# Reading a histidine-and-arginine site, one swap at a time

The most distinctive residue of this site is a histidine at the end of an exposed helix, with arginines nearby and a patch of aromatic side chains beyond. It belongs to a BlaI/MecI/CopY family transcriptional regulator from Neglectibacter timonensis, and the chain used here may be one domain of it. Proteins of this family are best known as DNA-binding repressors, some of which control antibiotic resistance genes. The binder is a 72-residue minibinder. All structures and outcomes below are computed estimates, and only experiments could confirm them.

Target sequence: MIEKRSVPPCSLFLLYGVRMIPLGLGNGGCAAGICRKHGCTKQALRPEGVISSVKRPYFKLTKSEMEIMDLLWKEKRPLCRSEIIALSPDRSWKAGSIHILLNSMLEKGAVQVAGFVQSTKNYARTFLPELTLEEYAVMQIQGTRGLDGCRLVGLTAALIGEIDDRETLERLEQAIQEKKQQLS

Starting binder: PSEEERRRELLDELEGQKDVAKDMLPYMSPATRREVLRQIRLFDAETDLDRKKEIMDRINGLSNPVIPRVLQ

Predicted complex (target, then binder):
């Protein structure tokens, strides 16, 4: 529940959500404060490297959808349909398929409508990822059943073995300590 | 670009405009919302691309003024 005195009303927050974090959630595109429908996307505001604790239904992206996701992850800003086409010169998919591809990705929960931009006289949706590359990778490894603790340790150790940079290892150690404190 | 390719690109653009109009439905007056929904049904049933464009121009005329108010 949103506290009225320190937070704008739900309707006003919804408008701010559209302006600040391009709104695209079909479920009540609210900023986080609307009752059960606090719609701000978690992707747009998470620090780099932080994996959301929100459980998502499993999905798998097709080759074409993955190409679009890779672009969205690389650009790190809302993109409209025409920008996605223009920024994908080596795409394997036809420009006339973008509407179907984006709608499939919306239905899967891979992307969100982040807002609207005016190109000429009309408006177009813009899109952001709903999950990070890291979150998608973990989802694929876990599959629908997840991994037990022993296999999670083994996977994590293998990934750590690929790191040649002390600073990255120190950042990982910090993340582990923070997570342990959250669990205590 | 081929005539078929140009037509497919136009249809994709029109479908995108329909999606935006549908996003704006909650912010329209009840009378405007009913008319936009009626026009969307006509758009979906229409097979001629030029007629689809005419229908979408009517939808955009009703929907586009709403968008700046939502963004503010």
């Amino acid at each position: 529940m949103i506290e009225k005195r320190s937070v704008p009303p739900c309707s006003l927050f919804l408008l701010y959500g559209v302006r600040m974090i391009p709104l695209g959630l079909g479920n009540g595109g609210c900023a986080a404060g609307i009752c059960r429908k606090h719609g701000c996307t978690k992707q747009a505001l998470r620090p780099e490297g932080v994996i959301s604790s929100v459980k998502r239904p499993y999905f798998k992206l097709t080759k074409s959808e993955m190409e679009i996701m890779d672009l969205l992850w690389k650009e790190k800003r809302p993109l409209c349909r025409s920008e996605i086409i223009a920024l994908s010169p080596d795409r394997s998919w036809k420009a006339g398929s973008i509407h179907i591809l984006l709608n499939s990705m919306l239905e899967k929960g891979a992307v969100q409508v982040a807002g609207f931009v005016q190109s000429t006289k009309n408006y177009a949706r813009t899109f952001l990822p709903e999950l990070t590359l890291e979150e998608y990778a973990v989802m694929q490894i876990q599959g629908t059943r997840g991994l037990d603790g022993c296999r999670l340790v083994g996977l994590t150790a293998a990934l750590i073995g690929e790191i040649d940079d002390r600073e990255t290892l120190e950042r990982l150690e910090q993340a582990i300590q923070e997570k342990k404190q959250q669990l205590s | 670009p081929s005539e078929e390719e140009r037509r497919r690109e136009l249809l994709d653009e029109l479908e995108g405009q329909k999606d935006v109009a549908k996003d704006m439905l909650p912010y329209m007056s009840p009378a405007t919302r009913r008319e936009v929904l009626r026009q969307i049904r006509l758009f979906d049933a229409e097979t001629d691309l030029d007629r689809k464009k005419e229908i979408m121009d009517r939808i955009n005329g009703l929907s586009n003024p709403v968008i700046p108010r939502v963004l503010q």

The histidine is the target's His99. In the starting model, binder helix 1 runs past it: Asp12 pairs with the target's Arg81 and bonds to the backbone of His99, Glu15 rests on His99, and Asp19 reaches both His99 and Arg125. Further along, Val20, Asp23 and Met24 meet the target's Phe116. Binder helix 3 covers the other edge, with Asn60 and Asn64 at the target's Asn122, and Ile67 and Pro68 against Tyr123. Each trial below changed the template, meaning the best design so far.

## Trial 1: V20I and I67E

Two swaps were made together. Val20, in helix 1, sat against the target's Phe116, Tyr123 and Ala124; Ile67, in helix 3, lay on Tyr123. The double variant was expected to be a far weaker binder, and the template stayed as it was. The model could no longer place the binder reliably, so there are no new contacts to read. A charged glutamate probably suits the face of Tyr123 poorly, but the pair cannot show which swap did the harm.

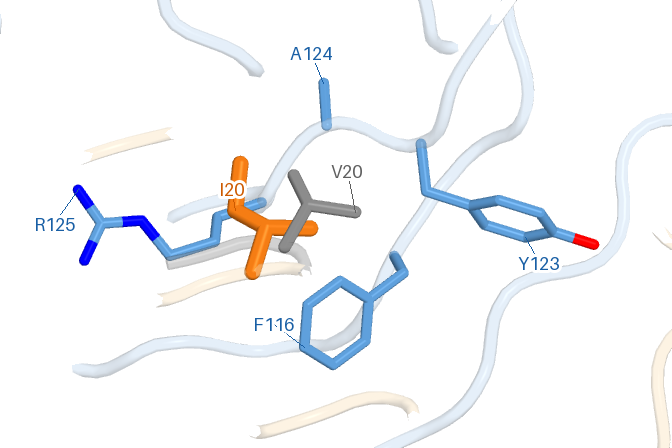
Close-up of V20I, with the old side chain in gray, the new one in orange and the target's Phe116, Tyr123, Ala124 and Arg125 in blue. The close-ups each come from a single predicted structure, whose polar contacts are dashed; the text follows the consensus of the predictions, so the two can differ.

## Trial 2: R69L

Arg69 follows Pro68 in helix 3 and had no steady contact with the target. With leucine there, the design outperformed the template in silico by a large margin, and R69L was carried forward. Leu69 had no steady contact either, so the contacts don't explain the gain. One possibility is charge: the site is already rich in arginine and lysine, and the swap removed a positive charge from the binder.

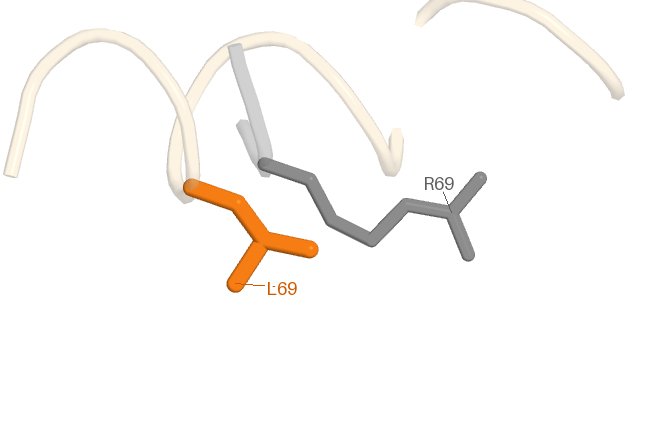
Close-up of R69L, where no target residue is close enough to be drawn.

## Trial 3: N60V

Asn60, early in helix 3, hydrogen-bonded to the target's Asn122 and rested against it. Valine in its place made the modelled interaction weaker, and the template was kept. Val60 made only marginal contact with Asn122, the binder shifted, and the neighboring Asn64 lost its own bond to Asn122. The likely reason is polarity, since valine's side chain cannot hydrogen-bond to an amide.

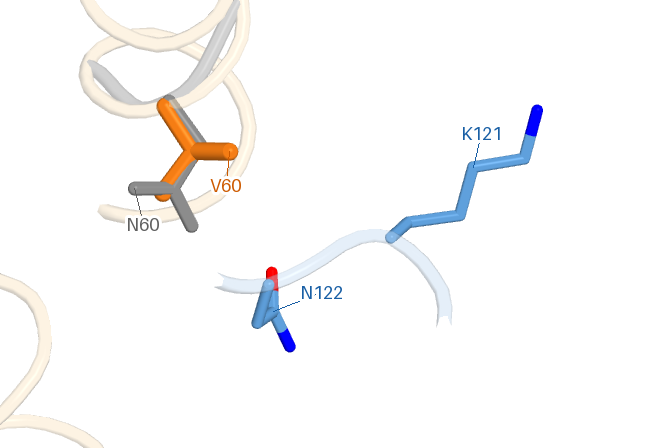
Close-up of N60V beside the target's Lys121 and Asn122, with the old binder laid onto the new pose.

## Trial 4: Q17N

Gln17, in helix 1, packed against the target's Asn122. The swap to asparagine keeps the amide but shortens the side chain. The variant underperformed heavily in silico, leaving the template unchanged. Asn17 only grazed Asn122 and Tyr123, and in the shifted pose Asp12 lost its bond to the backbone of His99. Reduced reach may be the cause.

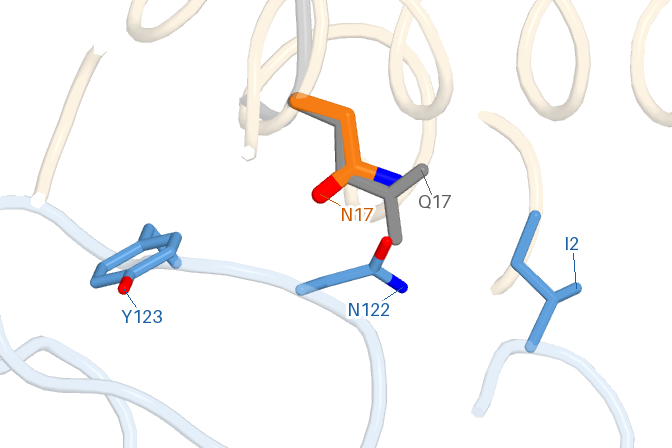
Close-up of Q17N near the target's Ile2, Asn122 and Tyr123, with the old binder laid onto the new pose.

## Trial 5: V70M

Val70, near the end of helix 3, had no steady contact with the target. Methionine left the predicted binding essentially level, so the swap was not carried forward. The longer side chain did reach the target's Ile21 and Phe116 in a shifted pose. Those added contacts apparently brought no net benefit, and the model doesn't show why.

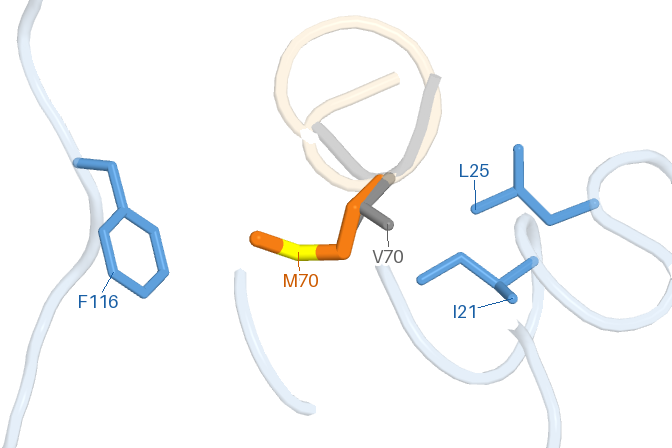
Close-up of V70M near the target's Ile21, Leu25 and Phe116, with the old binder laid onto the new pose.

## Trial 6: L25V

Leu25 sits in helix 1 beside Met24, but had no steady contact with the target. Valine is a smaller hydrophobic residue. This variant was expected to be a much weaker binder, and the template held. The model lost its reliable placement of the binder. Target contacts can't account for that; perhaps leucine's size matters within the binder itself.

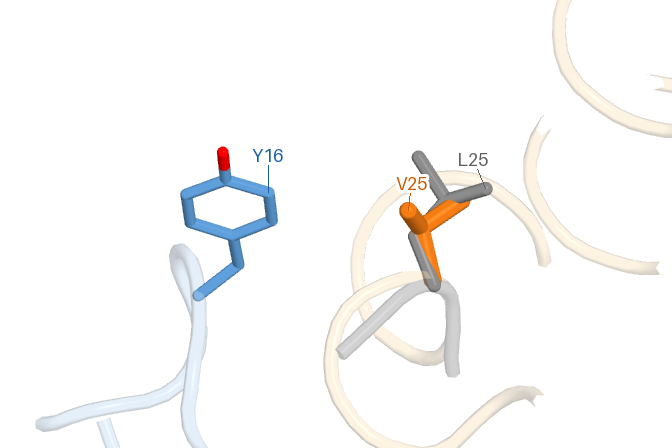
Close-up of L25V, with the target's Tyr16 drawn and the variant laid onto the earlier design's pose.

## Trial 7: I67A

Here Ile67 was changed alone. It lay on the target's Tyr123, and alanine removes most of its side chain. The modelled interaction got far weaker, and the swap was dropped. Once more, no dependable pose emerged. The simplest inference is that alanine is too small to cover Tyr123, which makes position 67 important in its own right.

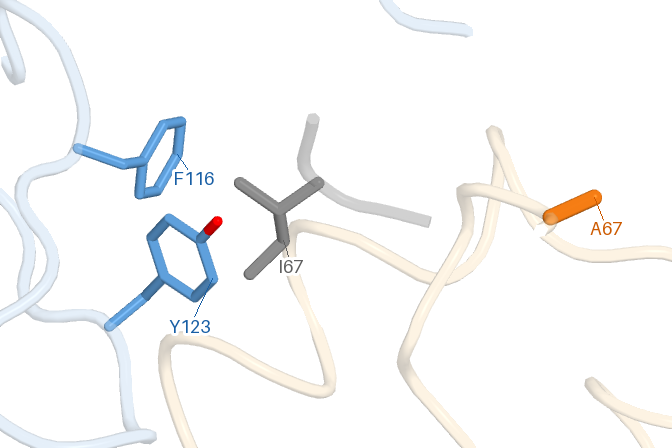
Close-up of I67A near the target's Phe116 and Tyr123, with the variant laid onto the earlier design's pose.

## Trial 8: D12S and N64R

Two swaps again came together. Asp12 formed a salt bridge with the target's Arg81, packed on Gly96 and His99, and bonded to the backbone of His99. Asn64 bonded to Asn122 and to the backbone of Lys121, and touched Tyr123. The pair underperformed the template in silico by a wide margin and was not kept. The binder's placement became unreliable. Serine gives up the negative charge facing Arg81, while arginine adds a positive one near Lys121; either could have hurt, and this trial can't separate them.

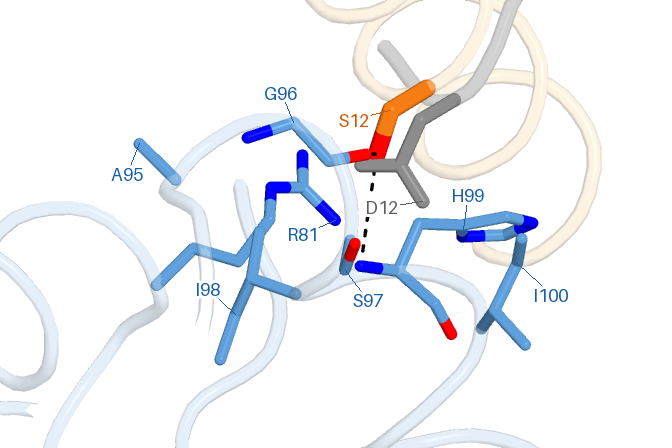
Close-up of D12S among the target's Arg81, Ala95, Gly96, Ser97, Ile98, His99 and Ile100.

## Trial 9: R8E

Arg8, near the start of helix 1, made only slight contact with the target's Gly96. Glutamate reverses its charge. The result was a stronger modelled interaction, and R8E joined R69L in the template. Glu8 touched Lys94 and Gly96, though only lightly, in a shifted pose. A negative side chain beside a lysine is a plausible reason for the gain.

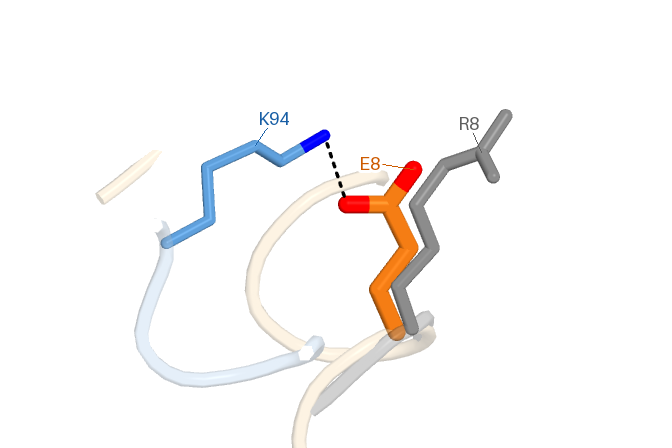
Close-up of R8E beside the target's Lys94, with the old binder laid onto the new pose.

## Trial 10: P68D

Pro68, in helix 3, packed on the target's Tyr123. Aspartate trades that greasy contact for a polar, charged side chain. Predicted binding was practically unchanged, and the template kept its proline. Asp68 hydrogen-bonded to Tyr123, and Leu71 moved onto the same tyrosine. The new contacts may have compensated for the lost packing.

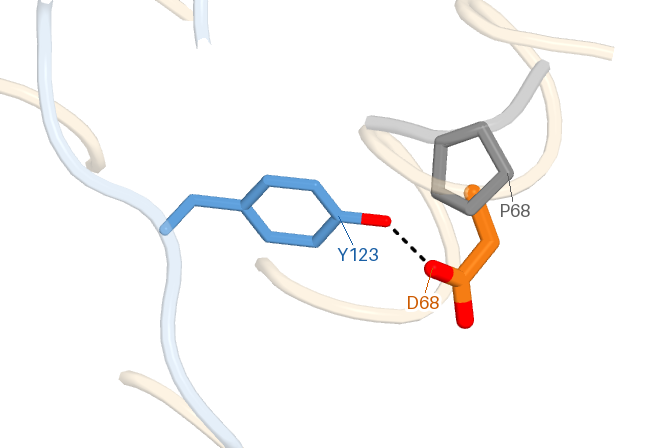
Close-up of P68D beside the target's Tyr123, with the old binder laid onto the new pose.

## Trial 11: D12S and N64R on the newer template

The pair from Trial 8 was tested again, now alongside Glu8. Asp12 still held Arg81, Gly96 and His99, while Asn64 bonded to Asn122 and packed on Tyr123. The variant was again expected to be a weaker binder, though this time the drop was plain rather than large, and the template stood. The pose could now be read. Ser12 bonded to Arg81 through its own backbone and to the backbone of Gly96 through its side chain, and Arg64 bonded to the backbone of Lys121. Asn60 and Pro68 lost their packing. The missing salt bridge to Arg81 is a likely factor, but the swaps remain entangled.

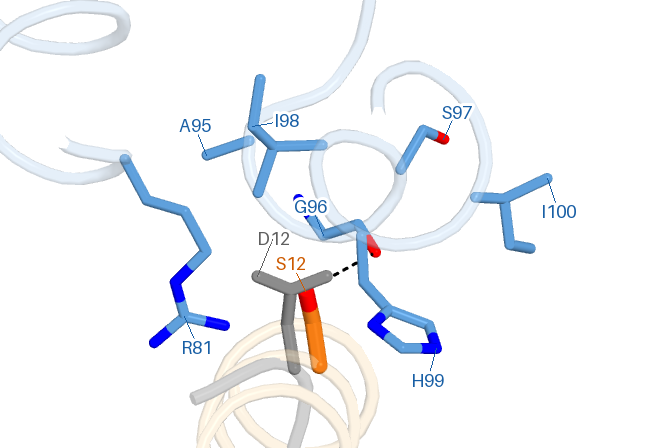
Close-up of D12S on the newer template, with the target's Arg81, Ala95, Gly96, Ser97, Ile98, His99 and Ile100.

## Trial 12: V20L

Val20 changed alone this time, from its place against the target's Phe116, Tyr123 and Ala124. Leucine is slightly larger. In silico the variant fell far behind the template, which was retained. Leu20 touched all three residues plus Arg125, and Leu71 gained Phe116. Yet Asp19 no longer packed on Arg125, Asp23 left Phe116, and Asn60 left Asn122. The extra bulk may have disturbed a close fit.

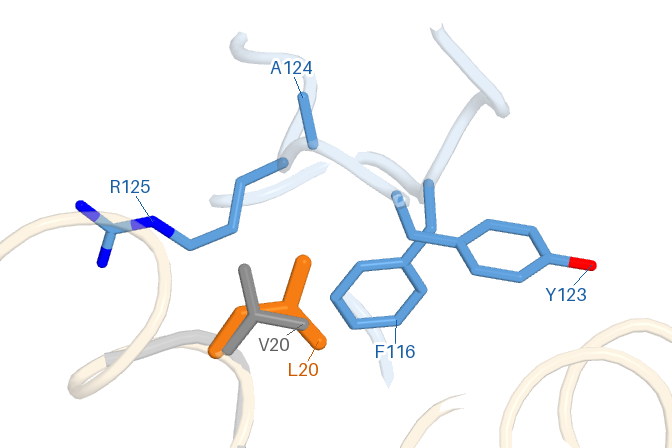
Close-up of V20L near the target's Phe116, Tyr123, Ala124 and Arg125, with the old binder laid onto the new pose.

## Trial 13: G16A and M24F

Both swaps are in helix 1. Gly16 brushed the target's His99, and Met24 packed on Phe116. Together they gave a design expected to be a stronger binder, and both entered the template. Ala16 lightly touched Arg81 and His99, while Phe24 stayed on Phe116. In the shifted pose, Glu13 packed on Arg81, Pro26 on Gly24, and Tyr27 bonded to the backbone of Pro22. Gln17, Asn60 and Asn64 each lost a contact. An aromatic ring should suit Phe116, but the credit is shared.

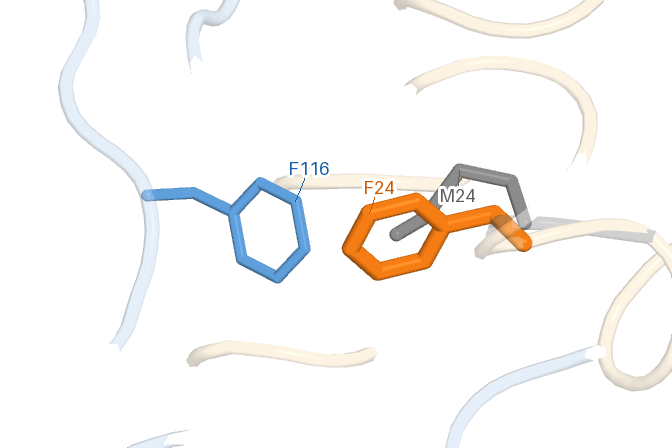
Close-up of M24F beside the target's Phe116, with the old binder laid onto the new pose.

## Trial 14: R34T

Arg34, in helix 2, had no steady contact with the target. Threonine is shorter and uncharged. The modelled interaction came out about even, so the template kept arginine. Thr34 touched nothing steadily either, which fits a position away from the interface. The pose did shift, with Asp23, Pro26 and Tyr27 losing contacts to the target's Leu23, Gly24 and Pro22, at no clear predicted cost.

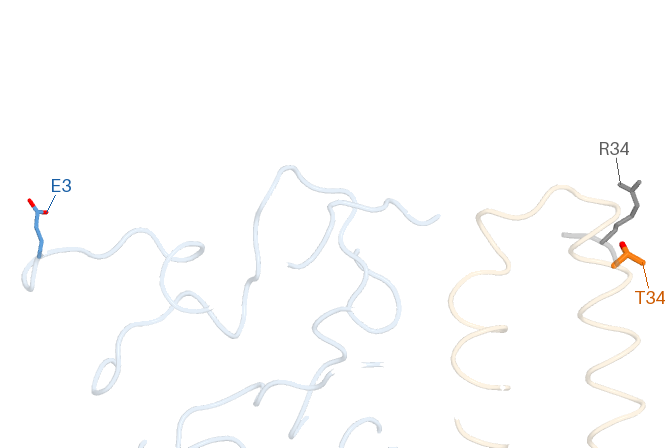
Close-up of R34T, with the target's Glu3 drawn.

## Trial 15: F24L

Phe24 packed on the target's Phe116. Leucine keeps the position hydrophobic but removes the ring. The variant underperformed in silico, and phenylalanine stayed. Leu24 had no steady contact with the target, and Asp23 came off Leu23, although Asn60 regained its bond to Asn122. Losing the ring's contact with Phe116 is the likeliest reason.

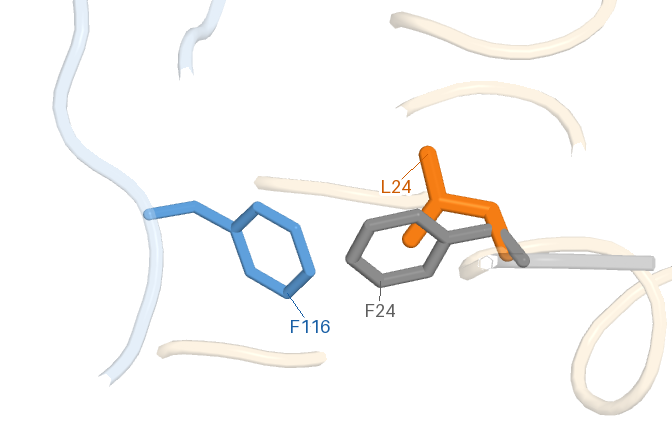
Close-up of F24L beside the target's Phe116.

## The final design

The best design carries R69L, R8E, G16A and M24F, and is predicted to bind far more strongly than the start.

Final binder: PSEEERREELLDELEAQKDVAKDFLPYMSPATRREVLRQIRLFDAETDLDRKKEIMDRINGLSNPVIPLVLQ

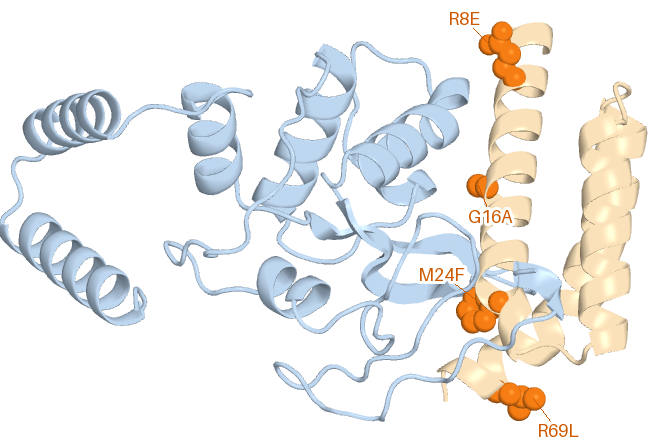
The whole final complex, with the target in pale blue, the binder in pale orange and the side chains that differ from the start as orange spheres.

## What this target wants from a binder

The predictions favor an acidic helix 1 along the target's basic edge. In the final model, Glu8 pairs with Lys94, Asp12 with Arg81, and Asp19 and Asp23 with Arg125, while Glu15 packs on His99. Only position 8 was tested alone; D12S always came with N64R, so its share of the loss is unknown.

Next to that edge, the site favors fitted hydrophobic side chains. Position 20 did best with valine, and leucine was too much. Position 24 favors phenylalanine over leucine against Phe116, while its advantage over methionine is tied up with G16A. Position 67 needs a side chain with isoleucine's bulk on Tyr123, since alanine failed there in the model. Positions 68 and 70 look more forgiving.

Glutamine at 17 and leucine at 25 are best left alone, even though Leu25 showed no steady target contact. Asparagine at 60 beat valine, but its bond to Asn122 came and went without tracking the outcome. What to avoid, on these predictions, is arginine at 8 or 69, and shortening or enlarging side chains that already fit.